# Antibody Fv design against the nscA carrier domain

This site asks a binder to cover greasy helical surface while accommodating acidic side chains and the polar backbone of nearby loops. The target is the carrier domain of the non-reducing polyketide synthase nscA from Arthroderma otae. All structures and binding effects here come from computation, not from laboratory measurement.

Target sequence: DPMDNMVSQCLRLMARETGLEVEALTGDASFVQLGVDSLMSLVLSEKFRAELGVEIKSSLFLECPTIGEMTAWIEEYC

Starting design: VH: EVQLQESGPSLVKPSQTLSLTCSVTGDSVTRGFWSWIRKFPGNKLEYMGYINNNGNTYYHPSLKSRISITRDTSKNQYYLQLNSVTTEDTATYYCARSYGRYWGQGTSVTVSS VL: DIVLTQSPATLSVTPGDSVSLSCRASQSVLFLLHWYQQKSHESPRLLIKYINTLNSGIPSRFSGSGSGTDFTLSINSVETEDFGMYFCQQLYGYNITFGGGTKLEIK

Predicted complex (target, then binder):
């Protein structure tokens, strides 16, 4: 939705790709607990770029182990 | 440290276009996203929109027909244009990094004939 | 738009008191809630991001809690420099919105 802000769009896309309810994406939730493995990290990275124009390397999910850290990184660099 | 500074007219007549400049130091306007936020009399804050790292913009729907946010990377500045202003656009206008991580000092704009 | 309702509108306290400020959302905003302080004649300053993460440089007497629709900013032992306006902001809705503010003033 073109009216969504960038962080909200990334969270909704992540919920879609992981099959989780968006409410499960709490700030303290770790990517390990959410089931985001290396393959999912590549999928998310590509879809953020392709669908949202948000440039994130798949290594971000290792460097920022929680949802909250990821959103803070997006706010800083995207 | 990132610093933001608003500049522009303090008085604009109804039906004219409000044009404001945000000058940024300490970071590039091509990194992250950059916002305009205004505070009305009575302490109500409104998030107006942003321009992000690749130049895409997002606007509050109530302003969508009248607002434009642009940038000049060579000057490290970004801009607000708000068309067809009325007295209801009287506010203090702030530029801000992200959703409000850093704020400019604000510039008071009165719309009056 | 997601409406954020802050209460009370004004809170009068003596330095040293501990206080809590409420922010309630008309629908869930998940963890996407920030708190700002604005002192007289100053710009807003980010205090707490994502419910409970203290922004860099903010004193530890500030803390945040809550989830979903019900959020609280707490100040343990108010200091004289803390008087001013406090705003919550949500980042989940289609539009980003702020609460109406709570004025913290000296009794």
């Amino acid at each position: 939705d073109p009216m969504d802000n960038m962080v909200s769009q990334c969270l909704r896309l992540m919920a879609r790709e992981t099959g989780l309810e968006v409410e499960a994406l709490t700030g303290d939730a770790s990517f390990v607990q959410l089931g985001v493995d290396s393959l999912m990290s590549l999928v998310l990275s590509e879809k953020f770029r392709a669908e949202l124009g948000v440039e994130i390397k798949s290594s971000l999910f290792l460097e920022c182990p929680t949802i909250g850290e990821m959103t803070a990184w997006i706010e800083e660099y995207c | 440290e990132v610093q933001l500074q608003e500049s522009g007219p303090s008085l604009v007549k109804p039906s004219q276009t409000l044009s404001l400049t945000c000058s940024v130091t300490g970071d590039s306007v091509t990194r992250g996203f950059w916002s305009w936020i205004r505070k009305f009399p009575g302490n109500k804050l409104e998030y107006m929109g942003y321009i992000n790292n690749n130049g895409n913009t997002y606007y509050h729907p109530s302003l969508k027909s009248r607002i434009s946010i642009t940038r000049d990377t060579s000057k490290n500045q970004y801009y607000l244009q708000l068309n067809s202003v009325t007295t209801e656009d009287t506010a203090t206008y702030y530029c801000a990094r992200s959703y409000g991580r850093y704020w400019g000092q604000g510039t008071s704009v009165t719309v009056s004939s | 738009d997601i409406v954020l309702t802050q209460s009370p509108a004004t809170l009068s306290v003596t330095p040293g008191d501990s206080v809590s400020l409420s922010c309630r959302a008309s629908q869930s905003v998940l963890f996407l809630l920030h708190w700002y302080q604005q002192k007289s004649h100053e710009s807003p300053r980010l205090l707490i991001k994502y419910i409970n993460t203290l922004n860099s440089g903010i004193p530890s007497r500030f803390s945040g809690s809550g989830s979903g629709t019900d959020f609280t900013l707490s100040i343990n032992s108010v200091e004289t420099e803390d008087f001013g306006m406090y705003f919550c902001q949500q980042l989940y809705g289609y539009n980003i919105t702020f609460g109406g503010g709570t004025k913290l003033e000296i009794k």

HC and LC mark the binder's heavy and light chains, and residues without either label belong to the target. Numbering is sequential along each chain. Each round modifies the best design so far and is compared with it.

Round 1. Incorporating R to Y at HC position 97 and Y to E at HC position 99 is predicted to reduce affinity sharply. In CDR-H3, HC R97 hydrogen-bonds to the E76 backbone, while HC Y99 bonds to N5 and rests against E75. The variant has no reliable placement. Removing a positive charge and adding a negative one beside two target glutamates plausibly causes repulsion.

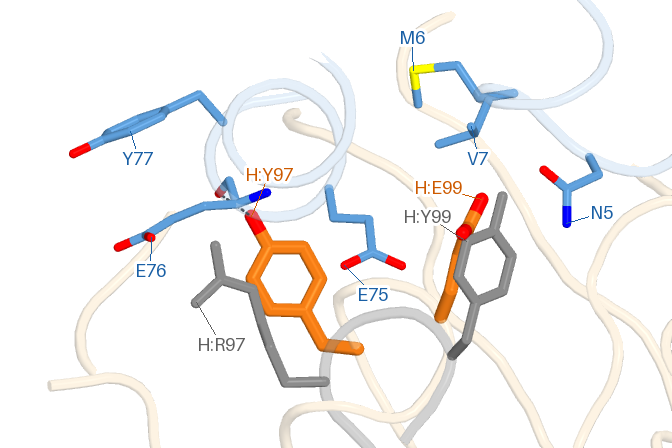
HC R97Y and Y99E near target N5, E75 and E76, with old side chains gray, new ones orange and target residues blue. Dashes in these pictures mark polar contacts in a single prediction; the discussion ignores those that don't recur across predictions.

Round 2. For N to L at HC position 53, the model expects binding to fall steeply. HC N53, in CDR-H2, lies against C78 and shares a backbone hydrogen bond with it. Leucine yields no dependable complex, perhaps because a branched, wholly nonpolar side chain suits this stretch of target loop poorly.

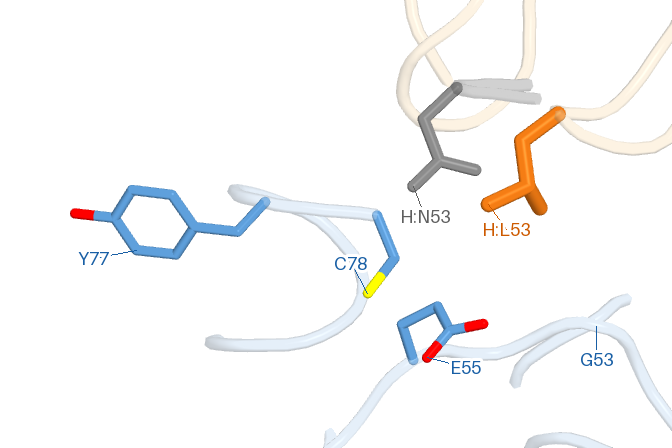
HC N53L near target G53, Y77 and C78.

Round 3. On the matter of N to D at HC position 53, predicted binding suffers badly. Aspartate keeps asparagine's shape, yet the model cannot settle on a complex. The likely trouble is the new negative charge, or the lost hydrogen-bond donor, beside C78.

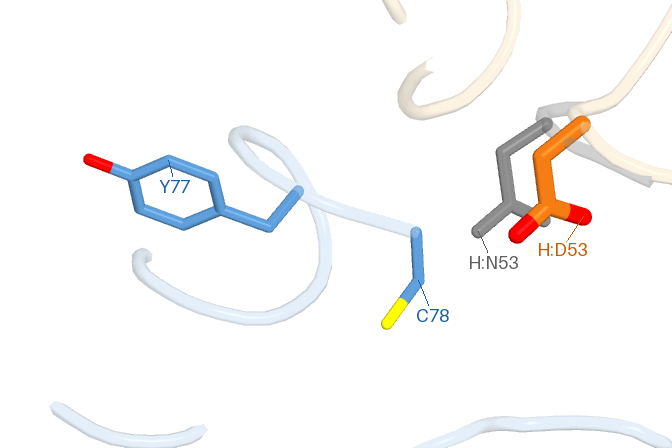
HC N53D near target Y77 and C78.

Round 4. Incorporating R to E at HC position 97 and L to E at LC position 30 is expected to cut affinity severely. HC R97 normally bonds to E76, and LC L30, in CDR-L1, touches V22 and E23. The variant's placement is uncertain. Each replacement would bring an acid toward a target acid, so either could be responsible.

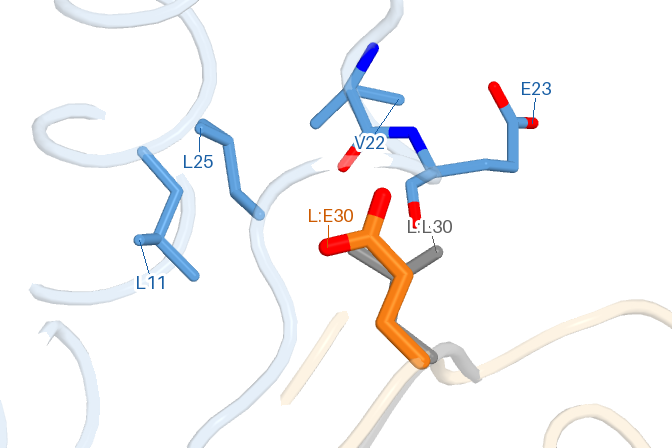
LC L30E near target V22 and E23, with the variant laid onto the earlier design's pose.

Round 5. For Y to I at LC position 50, the model expects a large drop in binding. LC Y50, in CDR-L2, lies along helical T71 and A72 and hydrogen-bonds to T71 and E75. Isoleucine offers neither the flat ring nor the hydroxyl, which may be why no convincing complex emerges.

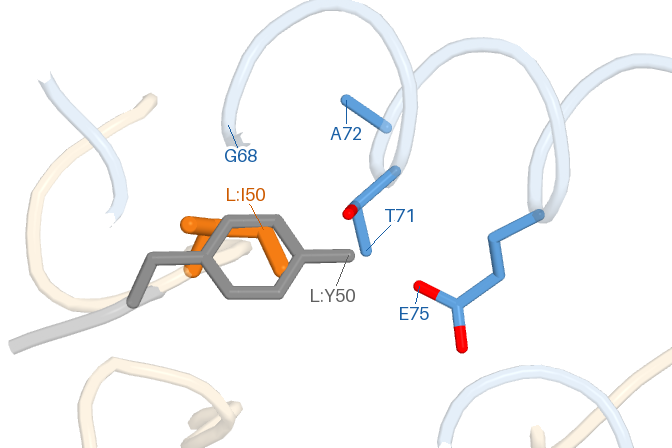
LC Y50I near target T71, A72 and E75.

Round 6. With F to S at HC position 33 and N to Y at HC position 53, predicted binding improves. HC F33, in CDR-H1, covers M6 and E75, whereas serine makes no lasting contact. HC Y53 gives up the backbone bond to C78 but spans V54 and C78 and hydrogen-bonds to the G53 backbone. Elsewhere, HC Y47 meets M3 and LC Y94 gains a backbone bond with D4. Tyrosine's reach and polar tip seem to suit this loop, though neither replacement can be credited alone. Both are carried forward.

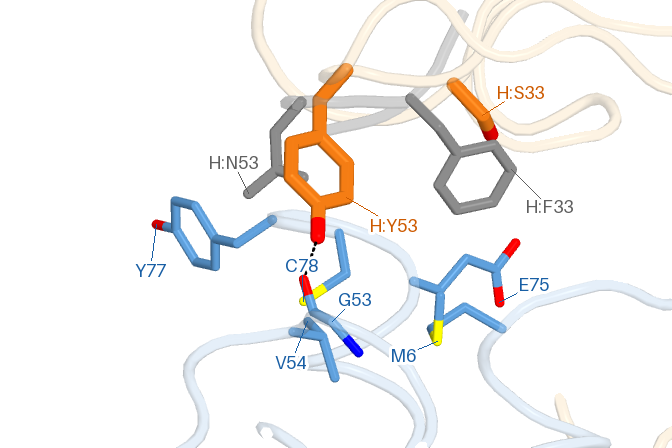
HC N53Y and F33S near target M6, G53, V54 and C78.

Round 7. Incorporating F to L at LC position 31 and Y to W at LC position 94 is predicted to weaken affinity greatly. LC F31 covers L11, T26, G27, I67, G68 and T71. LC Y94, in CDR-L3, touches P2, D4 and R12 and shares backbone bonds with M3 and D4. The variant cannot be placed with confidence. Leucine may underfill the broad patch, or tryptophan may crowd the target's N-terminal loop.

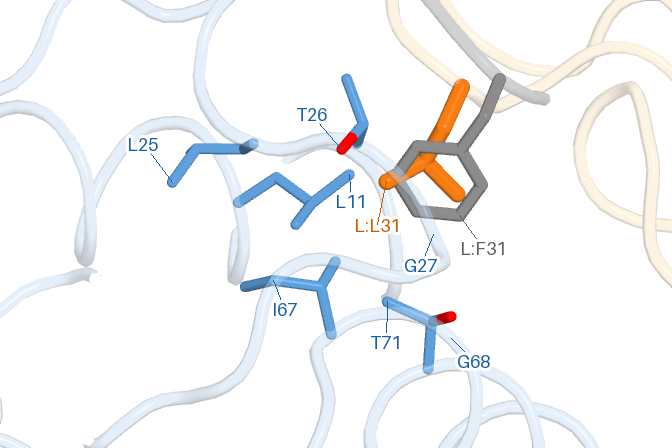
LC F31L near target L11, T26, G27 and I67.

Round 8. For L to F at LC position 30 and Y to Q at LC position 94, the model expects binding to fall a long way. LC L30 now touches E23, and LC Y94 lies along the N-terminal loop. With no trustworthy structure for the variant, the contacts cannot distinguish added bulk at one position from a lost ring at the other.

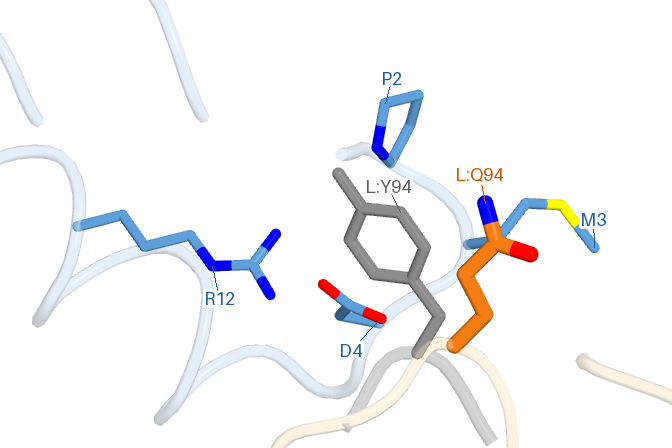
LC Y94Q near target P2, M3, D4 and R12.

Round 9. On the matter of Y to R at LC position 94, predicted binding is essentially unaffected. Arginine forms a salt bridge with D4 but loses tyrosine's contacts with P2 and R12 and the backbone bonds. LC I96 gains contact with N5, while HC Y47 leaves M3. The charge pair appears to offset the losses, and the best design so far keeps tyrosine.

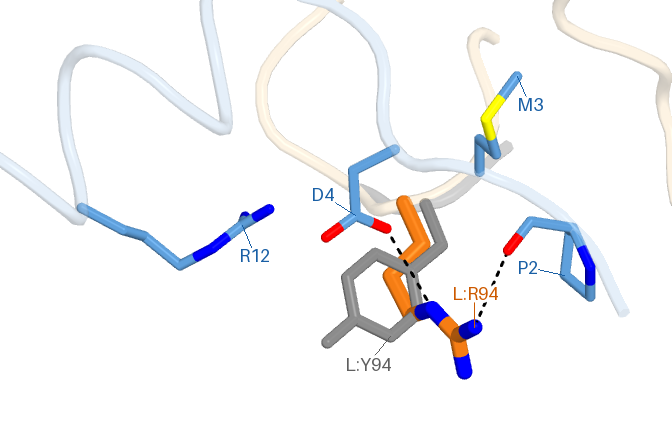
LC Y94R near target P2, M3, D4 and R12.

Round 10. Incorporating G to D at HC position 32 and R to E at HC position 97 is expected to reduce affinity drastically. HC G32, in CDR-H1, only grazes E76, Y77 and C78, while HC R97 now holds E76 by both a salt bridge and a bond to its backbone. No reliable complex results. Two new acids near E76 probably turn attraction into repulsion.

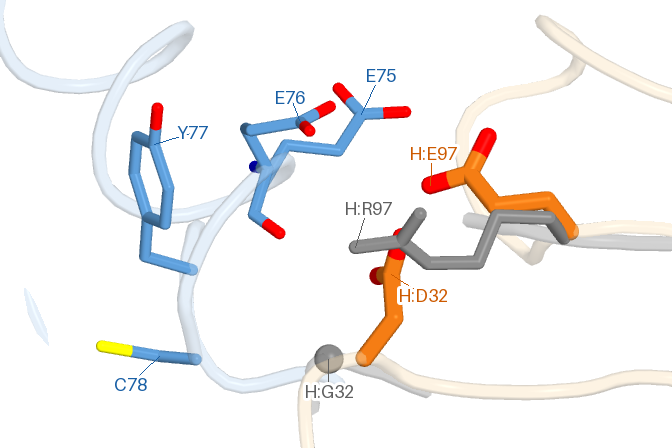
HC G32D and R97E near target E76, Y77 and C78, with the variant laid onto the earlier design's pose.

Round 11. For Y to E at HC position 53, the model expects binding to plunge and finds no convincing arrangement. Glutamate lacks the ring that covers V54 and C78, and its charged form cannot donate a hydrogen bond to the G53 backbone. Together with round 3, this suggests that acids are unwelcome here.

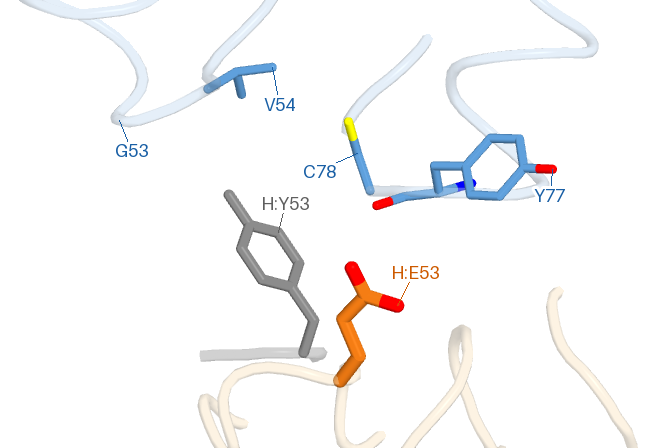
HC Y53E near target G53, V54 and C78.

Round 12. With Y to V at LC position 50 and Y to R at LC position 92, predicted binding suffers heavily. LC Y50 covers T71 and A72 and bonds to E75. LC Y92, in CDR-L3, touches V22 and bonds to R12 through its backbone. The variant's position is unresolved. Valine shares isoleucine's shortcomings from round 5, and arginine may also repel R12.

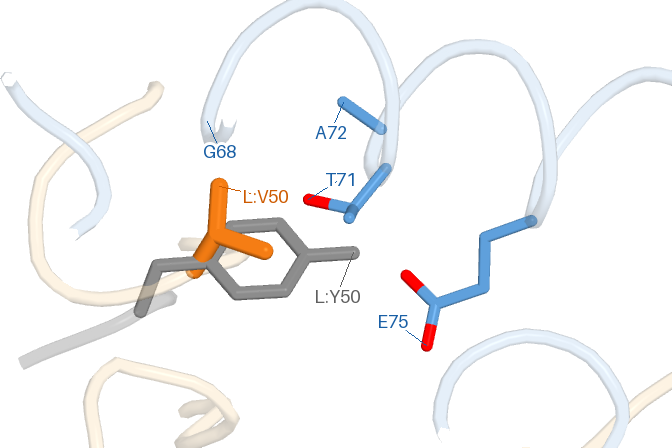
LC Y50V near target T71, A72 and E75.

Round 13. Incorporating Y to Q at HC position 53 and L to E at LC position 32 is predicted to lower affinity markedly. The first removes the ring from V54 and C78. The second puts a charge where CDR-L1 meets nonpolar V7 and L11. The model offers no dependable complex. Burying an acid is generally costly, but the two effects cannot be separated.

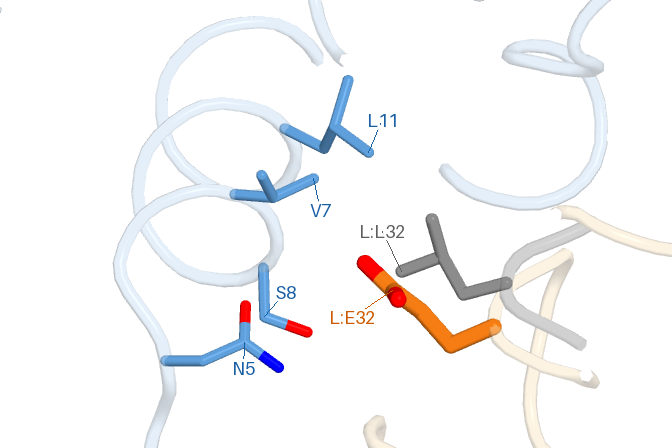
LC L32E near target V7, S8 and L11.

Round 14. For Y to W at LC position 92, the model expects binding to rise substantially. Tyrosine touches V22 and bonds to R12 through its backbone, whereas tryptophan spreads across S8, L11, R12 and V22. New hydrogen bonds join HC Y102 to E76, the LC L91 backbone to S8, and the LC G93 backbone to N5. The HC Y47 contact with M3, the HC Y99 contact with N5 and a backbone bond between LC Y94 and D4 are lost. The larger ring probably fills the surface between the helices better. This replacement is carried forward.

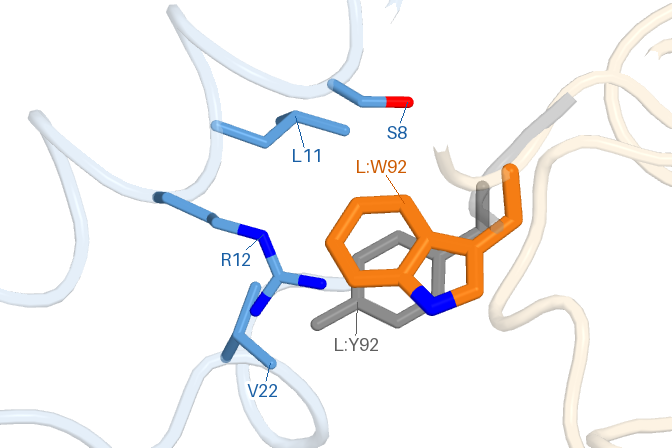
LC Y92W near target S8, L11, R12 and V22.

Round 15. On the matter of S to L at HC position 98 and Y to F at HC position 99, predicted binding suffers. HC S98 hydrogen-bonds to E76 and the E75 backbone, but leucine merely brushes N5. Phenylalanine keeps tyrosine's contact with E75 and adds N5 and V7. E76 loses HC R97's salt bridge and HC Y102's hydrogen bond, although it gains a salt bridge with HC R31. The added packing apparently fails to repay the polar losses.

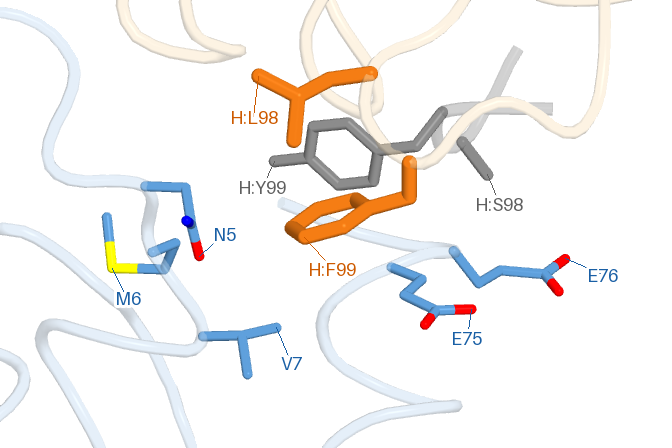
HC S98L and Y99F near target N5, V7, E75 and E76.

Round 16. Incorporating Y to F at HC position 99 and Y to N at LC position 94 is expected to reduce affinity. HC F99 touches N5 as well as E75. LC N94 bonds to D4 through its backbone but loses tyrosine's contact with M3. Contacts from HC R31 to Y77, HC Y102 to E76 and LC F31 to L25 also disappear. These scattered losses may explain the decline, but implicate neither replacement alone.

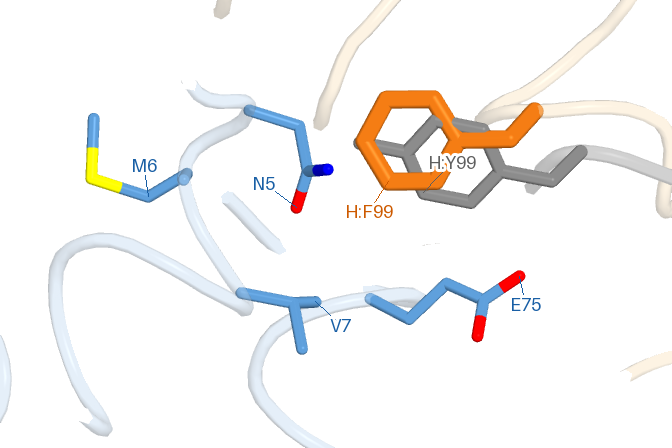
HC Y99F near target N5, V7 and E75.

Round 17. For S to H at HC position 98, the model expects binding to fall sharply. Histidine presses against E75 and E76 and bonds to their backbones, but serine's bond to the E76 side chain goes. So do HC R97's salt bridge, HC Y102's bond to E76 and LC H34's bond to E75. Despite new CDR-H2 contacts with the N-terminal loop, the extra bulk seems to disrupt the network around both glutamates.

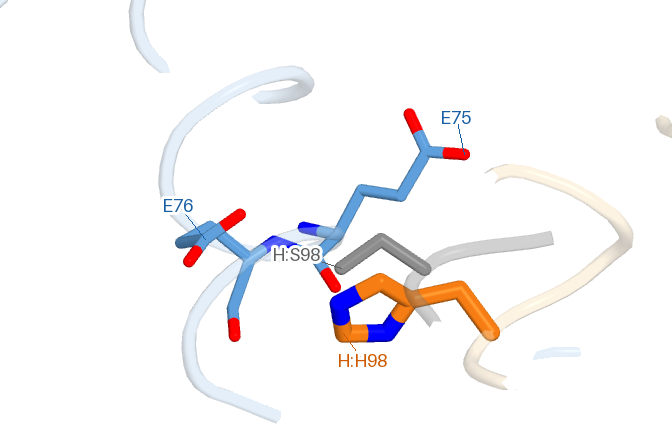
HC S98H near target E75 and E76.

Round 18. With S to R at HC position 98 and I to N at LC position 96, predicted binding suffers severely. Arginine lies against N5 and M6 instead of taking over serine's bonds to E75 and E76. LC position 96, in CDR-L3, makes only glancing contact before and after. HC R97's salt bridge and HC Y102's bond to E76 vanish again, consistent with a need for a small residue at HC position 98.

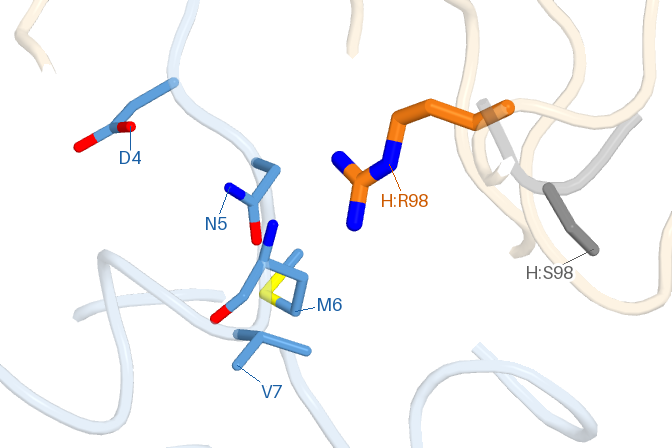
HC S98R near target N5 and M6, with the old binder laid onto the new pose.

The best design overall comes from round 14 and carries HC F33S, HC N53Y and LC Y92W. It is predicted to bind far better than the starting design, with a confidently modelled interface.

Final design: VH: EVQLQESGPSLVKPSQTLSLTCSVTGDSVTRGSWSWIRKFPGNKLEYMGYINYNGNTYYHPSLKSRISITRDTSKNQYYLQLNSVTTEDTATYYCARSYGRYWGQGTSVTVSS VL: DIVLTQSPATLSVTPGDSVSLSCRASQSVLFLLHWYQQKSHESPRLLIKYINTLNSGIPSRFSGSGSGTDFTLSINSVETEDFGMYFCQQLWGYNITFGGGTKLEIK

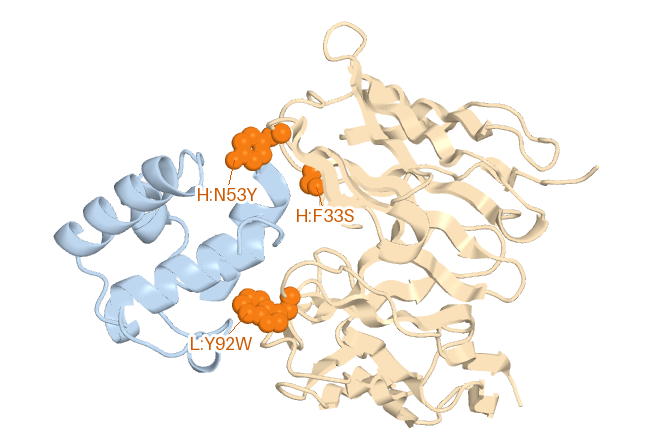
The final complex, with the target pale blue, the binder pale orange and side chains that differ from the start as orange spheres.

The predictions favor broad nonpolar coverage around target L11, most clearly by tryptophan at LC position 92, alongside the retained LC F31 and L32. They favor tyrosine at LC position 50 and HC position 53, where a ring can lie against the target while its hydroxyl makes a hydrogen bond. The latter is paired with HC S33. Target E75 and E76 appear to want positive charge and hydrogen-bond donors, supplied by HC R97, a small HC S98, HC Y102 and LC H34. LC position 94 accepts tyrosine or arginine beside D4. The predictions argue against acids at HC position 53 or near the target's glutamates, aliphatic substitutes for LC Y50, and bulk at HC position 98.